The site on this type II toxin-antitoxin system PemK/MazF family toxin from Bacteroidota posed a mixed chemical problem. A loop carrying aspartates, small polar residues and a leucine lay beside a patch of prolines and aliphatic side chains. An antibody Fv had to accommodate charge, backbone hydrogen bonding and nonpolar surface within a small area.

Target sequence: MKHNIILVPFPFDDLSGTKVRPAVCLTNEISGYKQAIIAFITSNIIKANEKSDLILDSKDADFHKTGLKISSAIRLHRLVTLPSSIFLRRLGVLPPSCRAKLDKKLKELLEL

Starting Fv: VH: QVQLQQSGPDVVRPGVSVKISCKGSGYTFTSRFMHWVKQSHAKSLEWIGVIYPSKDETKYNQKFKGKAAITVDKSSSTAYLELARLTSEDSAIYYCASHDGFRVLDYWGQGTSVTVSS VL: DIVLTQSPATLSVTPGDSVSLSCRASQTIEYLLHWYQQKSHESPRLLIKYAKALQSGIPSRFSGSGSGTDFTLSINSVETEDFGMYFCQQDYTGKATFGAGTKLELK

Computed backbone of the complex, before any changes:
Amino acid sequence: MKHNIILVPFPFDDLSGTKVRPAVCLTNEISGYKQAIIAFITSNIIKANEKSDLILDSKDADFHKTGLKISSAIRLHRLVTLPSSIFLRRLGVLPPSCRAKLDKKLKELLEL
Amino acid sequence: QVQLQQSGPDVVRPGVSVKISCKGSGYTFTSRFMHWVKQSHAKSLEWIGVIYPSKDETKYNQKFKGKAAITVDKSSSTAYLELARLTSEDSAIYYCASHDGFRVLDYWGQGTSVTVSS
Amino acid sequence: DIVLTQSPATLSVTPGDSVSLSCRASQTIEYLLHWYQQKSHESPRLLIKYAKALQSGIPSRFSGSGSGTDFTLSINSVETEDFGMYFCQQDYTGKATFGAGTKLELK
Repeated sequence: MKHNIILVPFPFDDLSGTKVRPAVCLTNEISGYKQAIIAFITSNIIKANEKSDLILDSKDADFHKTGLKISSAIRLHRLVTLPSSIFLRRLGVLPPSCRAKLDKKLKELLEL
Repeated sequence: QVQLQQSGPDVVRPGVSVKISCKGSGYTFTSRFMHWVKQSHAKSLEWIGVIYPSKDETKYNQKFKGKAAITVDKSSSTAYLELARLTSEDSAIYYCASHDGFRVLDYWGQGTSVTVSS
Repeated sequence: DIVLTQSPATLSVTPGDSVSLSCRASQTIEYLLHWYQQKSHESPRLLIKYAKALQSGIPSRFSGSGSGTDFTLSINSVETEDFGMYFCQQDYTGKATFGAGTKLELK
């Protein structure tokens, strides 16, 4: 489960319809809870200019492993704990080439 | 745990209005959305509308505009459905049902029967 | 507005049978379809959310599948407690639209 790229419903705070969004699993299922921590992914990379954004570049050799269609950004400041029962579909995996960089950005965000 | 308790049955005459209540407990009332749903004669469920108490926002099924009014009283954690100018076609069971930001109606009230008789 | 068409209207079965109930949407609603059970004189109860996710406390003989416009609720080995009405519902538009229902009854 950790490093899977999945589709999840996006929680809204208005009366609009439900949308689905890609996300990356940052953890395996947390023991006994059937939940995982995820970070949302956006295709709007122009607006993804925060220090805590990790760019997934479609020109990278292992980008195809993500199952995403275009360059995207993982928003590590957009974390949520969700039940794994609502992970609607697996798109792919976080490329191995990005994993150390993701860990570094997450450590910096959390000041570890 | 979320619980939704509705007001008891009403038998009313044509042409008057009725106001049905739905009291939410076991959660922060403004954290969830409240829907109203009509079921006449064990038939399909008809969505009436929704209120989001946190923002005082409502949305209605066009069929029920001018018939139904959805309101809340945040201090009593109670939602209301008011039905105007009742006719026999308004005789039904009315449900409240709630969801959080993920929009799945996971909690339902017990239903309120409204009977319009001449 | 989105129309949900459920079929069949009535399904007569013997306990132990396996059945499938259909819900078709008039346009794509992605995975945003939910299934409810309503027994006689009871409120609807959520069974399946997001086309396939089993709600907590619902027996594993219930399952859901589909996406886009075509959705199926399956019951593996029907039990006597399963008789009643089954409704599909979409939330893709922010309007909660229900299908007309399928009645599951004893043959």

Numbering runs sequentially along each chain, and antibody residues are marked VH or VL. Every structure and outcome described here was predicted, and none came from a binding measurement.

At the start, the VH loops surrounded target residues P9 to T18, while VL reached T18 and the patch around target P9, I86 and L88. Each variant was built from the best design so far and compared with it.

The first variant combined T to S at VH position 58 with R to E at VH position 103. The threonine only grazed target L15. The arginine, in CDR-H3, lay against target F12, L15 and T18, hydrogen bonded to the backbone of D14 and S16, and formed a salt bridge with D14. The variant ranked far lower, and no reliable complex was predicted. Repulsion between the new glutamate and target D14 was a plausible cause, although the mutations were not separated.

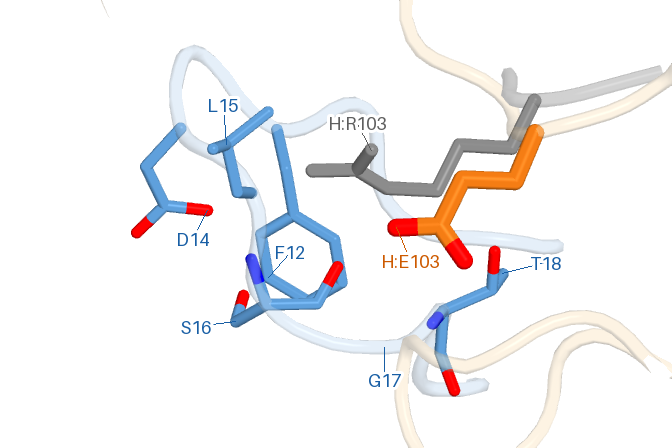
VH R to E at position 103, laid onto the earlier design's pose near target D14, S16 and T18, with the old side chain gray, the new one orange and target residues blue. The close-ups each come from a single predicted structure, whose polar contacts are dashed; the text counts only contacts that most of the models share.

The second variant paired Y to N at VH position 52 with T to S at VL position 93. The tyrosine rested on target D13, and the threonine brushed target G17. The ranking hardly moved, so neither mutation was kept. The asparagine hydrogen bonded to the D13 backbone, perhaps making up for the lost ring, while the serine remained peripheral.

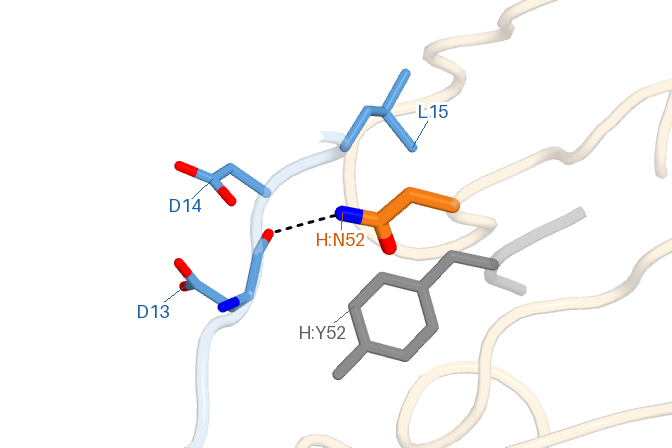
VH Y to N at position 52, with target D13, D14 and L15.

Next came F to M at VH position 102 and L to N at VL position 32. The phenylalanine covered target P9 and P11, and the leucine touched target T18. This pair was computed to be unfavorable. Methionine still reached both prolines and asparagine added a hydrogen bond to the T18 backbone, while VL Y50 gained contact with T18 and lost I86. A flexible chain may have suited the prolines less than a flat ring, or the amide may have been costly to bury.

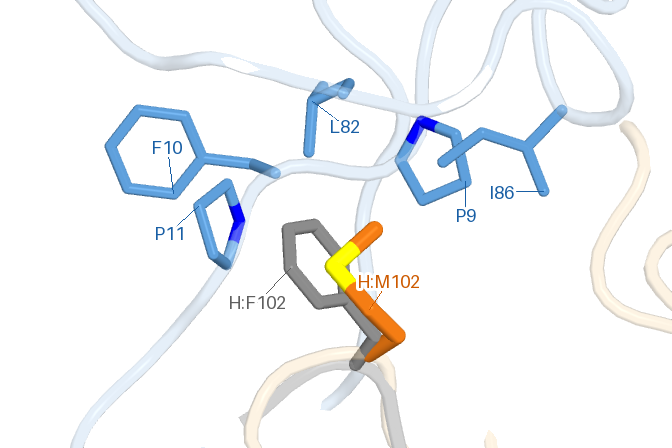
VH F to M at position 102, with target P9, F10, P11, L82 and I86.

A single mutation, Y to R at VH position 52, replaced the ring lying on target D13. It ranked level with the starting design. The arginine formed a salt bridge and a backbone hydrogen bond with D13, but VH K55 lost those same interactions. VH R103 likewise took over a hydrogen bond to target F12 from VH G101. The interface appeared to have exchanged partners without a net gain.

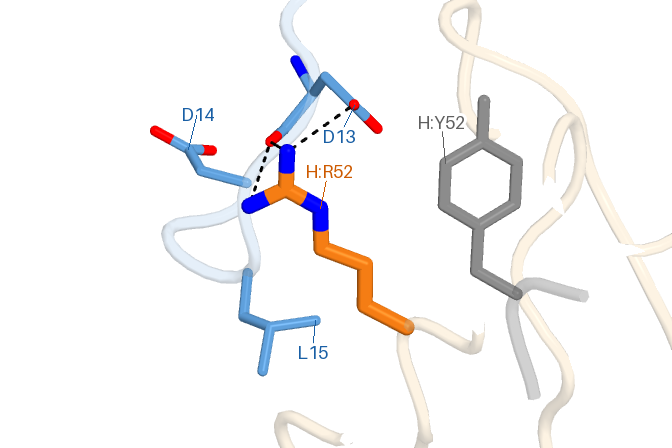
VH Y to R at position 52, with target D13, D14 and L15.

Another variant carried G to Y at VH position 101 and T to L at VL position 93. The glycine shared a backbone hydrogen bond with target F12, and the threonine sat at the edge of target G17. The computed effect was neutral. The tyrosine leaned on target P11 and D13, and VH F102 reached I86, but the F12 hydrogen bond disappeared, as did the one from VH R103 to S16. Added packing may have offset these polar losses.

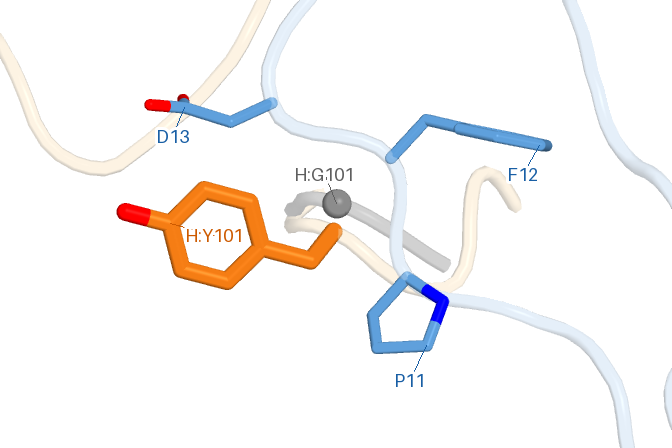
VH G to Y at position 101, with target P11, F12 and D13.

R to N at VH position 103 changed the residue that bridged to target D14 and contacted much of the surrounding loop. The ranking stayed about the same. Asparagine made only a hydrogen bond to target T18, so the arginine's network seemed dispensable. Together with the glutamate variant, this suggested that removing the positive charge was easier to tolerate than reversing it.

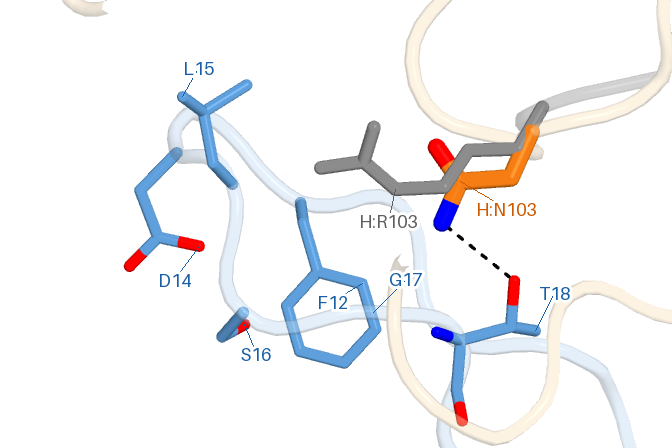
VH R to N at position 103, with target F12 and D14 through T18.

In CDR-L2, Y to F at VL position 50 removed the hydroxyl from a ring set against target P9, I86 and L88. The variant ranked higher and became the best design so far. Phenylalanine preserved those contacts, and VL L32 now reached target V20. Burying a hydroxyl costs its hydrogen bonds to water, and these nonpolar neighbors probably offered little in return.

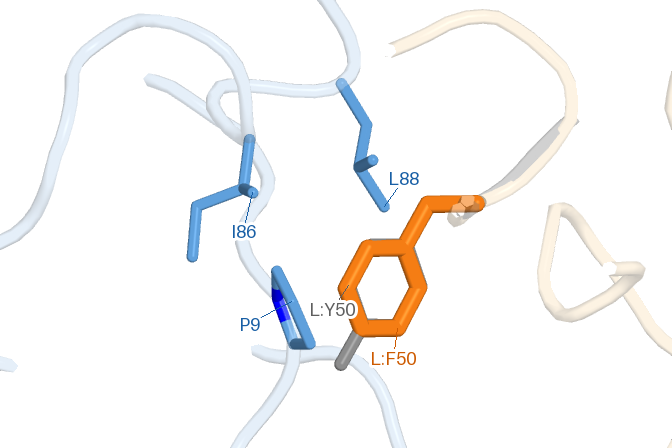
VL Y to F at position 50, with target P9, I86 and L88.

With VL F50 in place, Y to R at VH position 52 was tried again, the tyrosine still resting on target D13. Once more the ranking was essentially unchanged. Arginine paired with D13 and displaced VH K55 from it, apparently substituting one salt bridge for another.

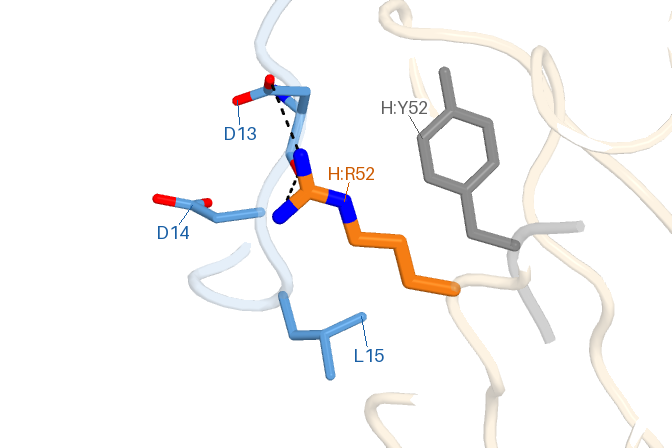
VH Y to R at position 52, beside target D13, D14 and L15.

The following variant joined Y to A at VH position 52, F to Y at VH position 102 and G to L at VL position 94. The tyrosine touched target D13, the phenylalanine now spanned target P9, P11, L82 and I86, and the glycine skirted target L15 to G17. The combination ranked lower. Alanine and leucine both met L15, but VH K55 let go of D13 and the new tyrosine contacted only the prolines. A hydroxyl may have been unwelcome near L82 and I86, though the loss at D13 could also have been responsible.

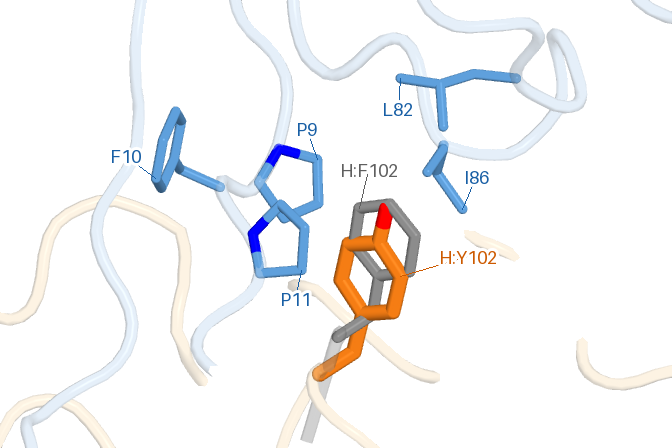
VH F to Y at position 102, with target P9, F10, P11, L82 and I86.

In CDR-H2, Y to I at VH position 52 accompanied E to D at VH position 57. The old side chains lay on target D13 and L15, respectively. The result was neither favorable nor unfavorable. Isoleucine settled against D14 and L15 while the shorter aspartate nearly withdrew from L15, so one contact may have replaced the other.

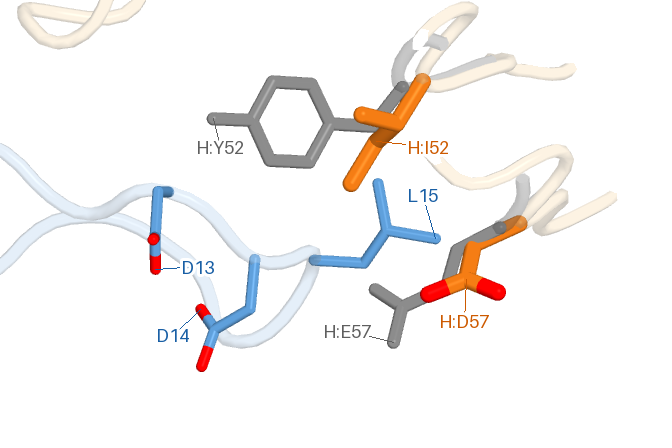
VH Y to I at position 52 and E to D at position 57, with target D13, D14 and L15.

VL then received Y to R at position 31, F to L at position 50 and Y to R at position 92. Y31 contacted target L7, L88 and R89, F50 covered target P9, I86 and L88, and Y92 shared a backbone hydrogen bond with target T18. The ranking fell sharply, leaving no trustworthy binding mode. Stripping away aromatic surface and adding positive charge near target R89 and K19 could both have contributed.

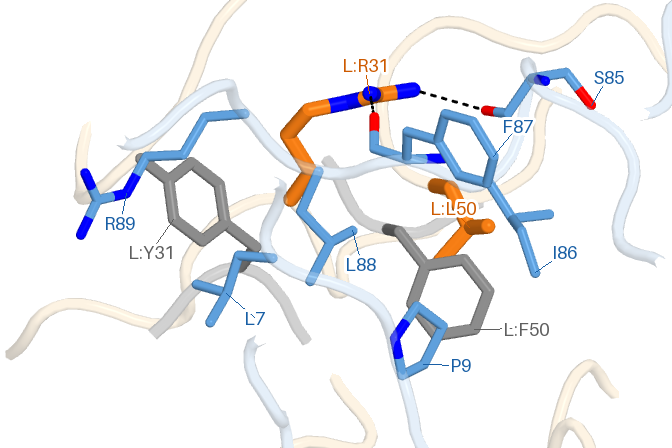
VL Y to R at position 31 and F to L at position 50, with target L7, P9, I86, L88 and R89.

Another VL variant combined L to A at position 32 with Y to A at position 92. The leucine touched target T18 and V20, and the tyrosine bonded to T18 through its backbone. The pair was computed to be favorable, and both mutations were carried forward. A32 still touched T18, and the A92 backbone hydrogen bonded to target K19. VL Y31 gained target V20, VH F102 gained F10, and VH R103 bonded to S16. Less bulk may have let the target loop seat better, but neither alanine could be credited alone.

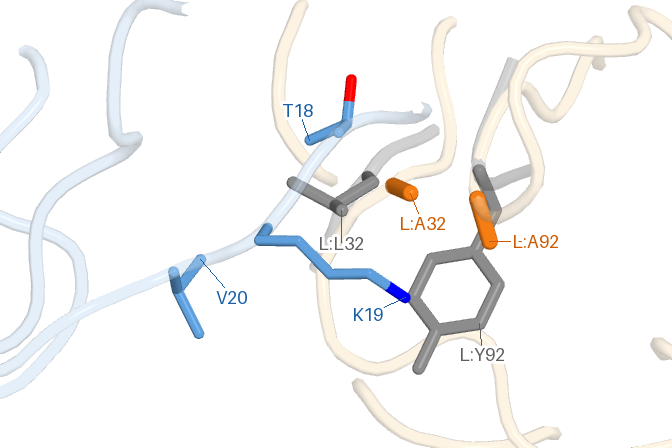
VL Y to A at position 92 and L to A at position 32, with target T18, K19 and V20.

A to Y at VL position 32 then enlarged the side chain facing target T18. This variant ranked far lower, and its position on the target could not be confidently modelled. As the only mutation, it showed that tyrosine was disfavored here, most likely because a space that accepted leucine or alanine could not hold the ring.

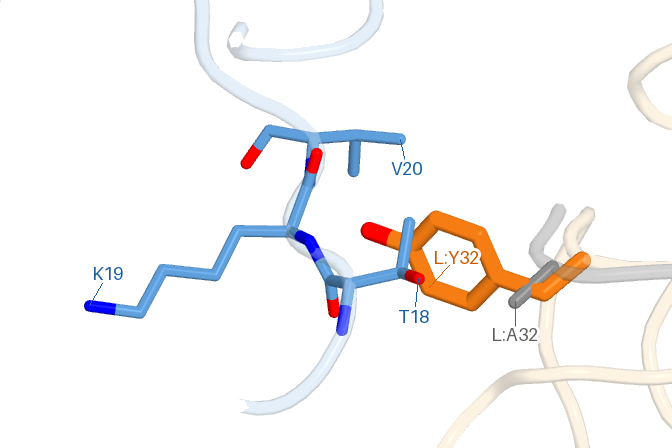
VL A to Y at position 32, with target T18, K19 and V20.

The next variant brought together Y to R at VH position 52, H to Y at VL position 34 and A to D at VL position 96. The tyrosine touched and hydrogen bonded to target D13, the histidine scarcely reached target T18, and the alanine had no persistent target contact. It ranked higher and became the best design so far. R52 again took D13 from VH K55, Y34 hydrogen bonded to T18, and VH F102 gained contact with I86. D96 made no lasting contact. Since R52 had been neutral in earlier backgrounds, the VL mutations may have mattered, but their contributions were not isolated.

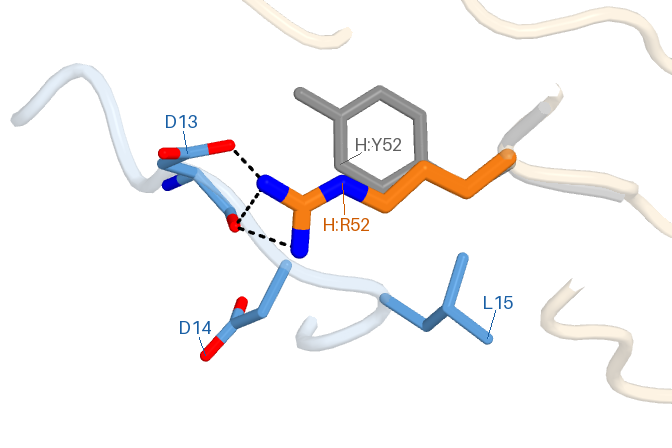
VH Y to R at position 52, near target D13, D14 and L15.

Y to F at VL position 31 removed the hydroxyl of a ring resting on target V20 and L88. The ranking held steady, and the tyrosine was retained. Phenylalanine kept both contacts and added target R89, which also hydrogen bonded to VL S67. This hydroxyl evidently mattered little, perhaps because it had access to water.

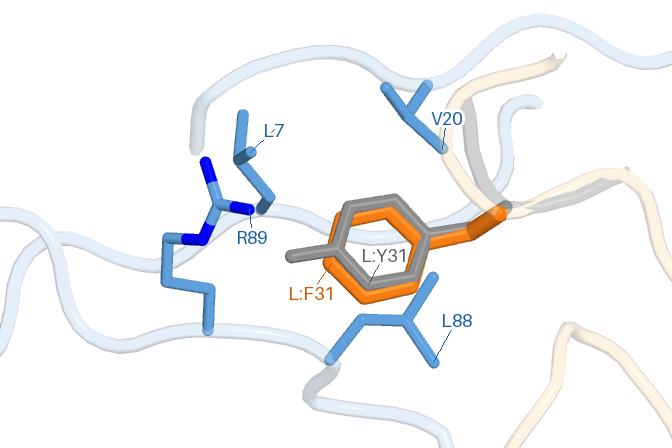
VL Y to F at position 31, with target L7, V20, L88 and R89.

Y to F at VL position 31 was then combined with A to E at VL position 32 and F to L at VL position 50. The old residues contacted target V20 and L88, target T18, and target P9, T18, I86 and L88, respectively. The set was computed to be strongly unfavorable and yielded no dependable complex. Because F31 alone had been tolerated, suspicion fell on crowding a charge against T18, on losing the ring at position 50, or on both.

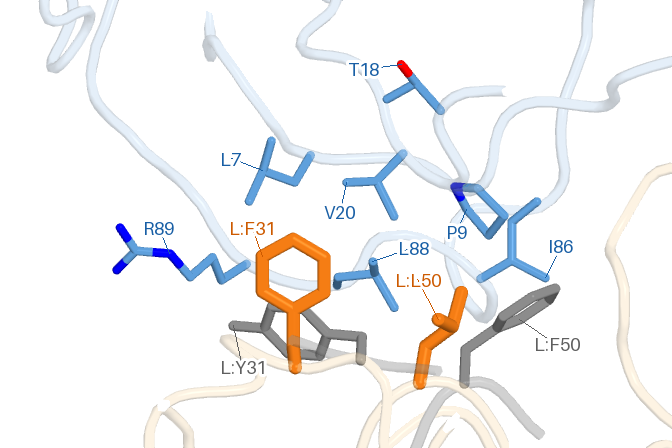
VL F to L at position 50 and Y to F at position 31, with target P9, T18, V20, I86 and L88.

K to L at VH position 59 changed a side chain lying along target L15. The variant ranked lower. Leucine still touched L15, and VL Y31 gained target L7, so the contacts did not explain the decline.

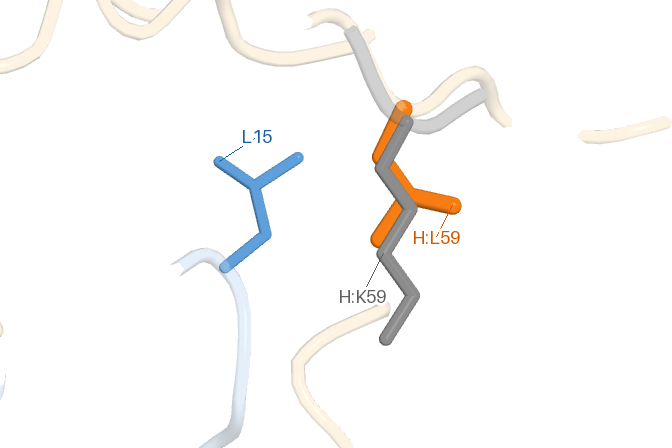
VH K to L at position 59, with target L15.

Y to T at VL position 34 was paired with G to T at VL position 94. The tyrosine hydrogen bonded to target T18, and the glycine lightly touched target L15 to G17. The ranking showed no clear change, and neither mutation was adopted. T34 lost steady contact, T94 only grazed L15, and VH R52 lost its salt bridge to D13, while VL A53 reached target I86. Neither the Y34 hydrogen bond nor that salt bridge therefore seemed essential.

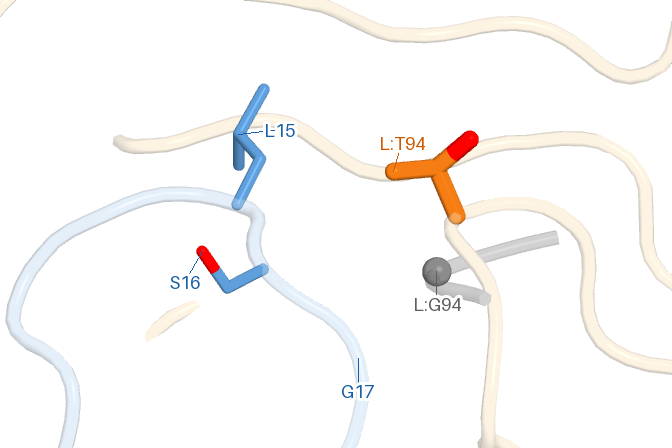
VL G to T at position 94, with target L15, S16 and G17.

The best design overall carried VH R52 with VL A32, Y34, F50, A92 and D96. It ranked far higher than the start, and its interface was predicted with confidence.

Final Fv: VH: QVQLQQSGPDVVRPGVSVKISCKGSGYTFTSRFMHWVKQSHAKSLEWIGVIRPSKDETKYNQKFKGKAAITVDKSSSTAYLELARLTSEDSAIYYCASHDGFRVLDYWGQGTSVTVSS VL: DIVLTQSPATLSVTPGDSVSLSCRASQTIEYALYWYQQKSHESPRLLIKFAKALQSGIPSRFSGSGSGTDFTLSINSVETEDFGMYFCQQDATGKDTFGAGTKLELK

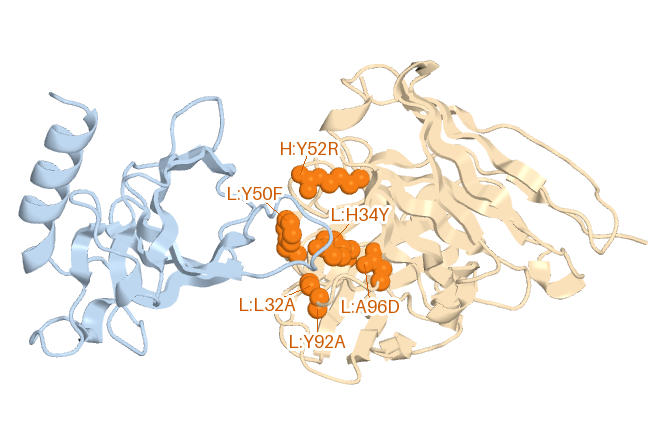
The final complex, with the target pale blue, the Fv pale orange and side chains that differ from the start as orange spheres.

The predictions favored nonpolar rings over the target's proline and aliphatic patch: VL F50 on P9, I86 and L88, and VH F102 on P9 to P11, L82 and I86. Phenylalanine ranked above tyrosine at VL position 50, whereas either served at VL position 31. Around target T18 and K19, they favored alanines at VL positions 32 and 92, tested as a pair, with hydrogen bonds from VL D91 and the backbone of VL A92. Target L15 was enclosed by VH F33, V50 and K59, the last preferred over leucine. Near the target aspartates, VH position 52 accepted varied side chains, and extra salt bridges or hydrogen bonds brought no assured gain in predicted binding. The clearest thing to avoid was a large ring at VL position 32. On the weaker evidence of combined mutations, the predictions also disfavored glutamate there or at VH position 103, and replacing the phenylalanine at VL position 50 with leucine or at VH position 102 with methionine or tyrosine.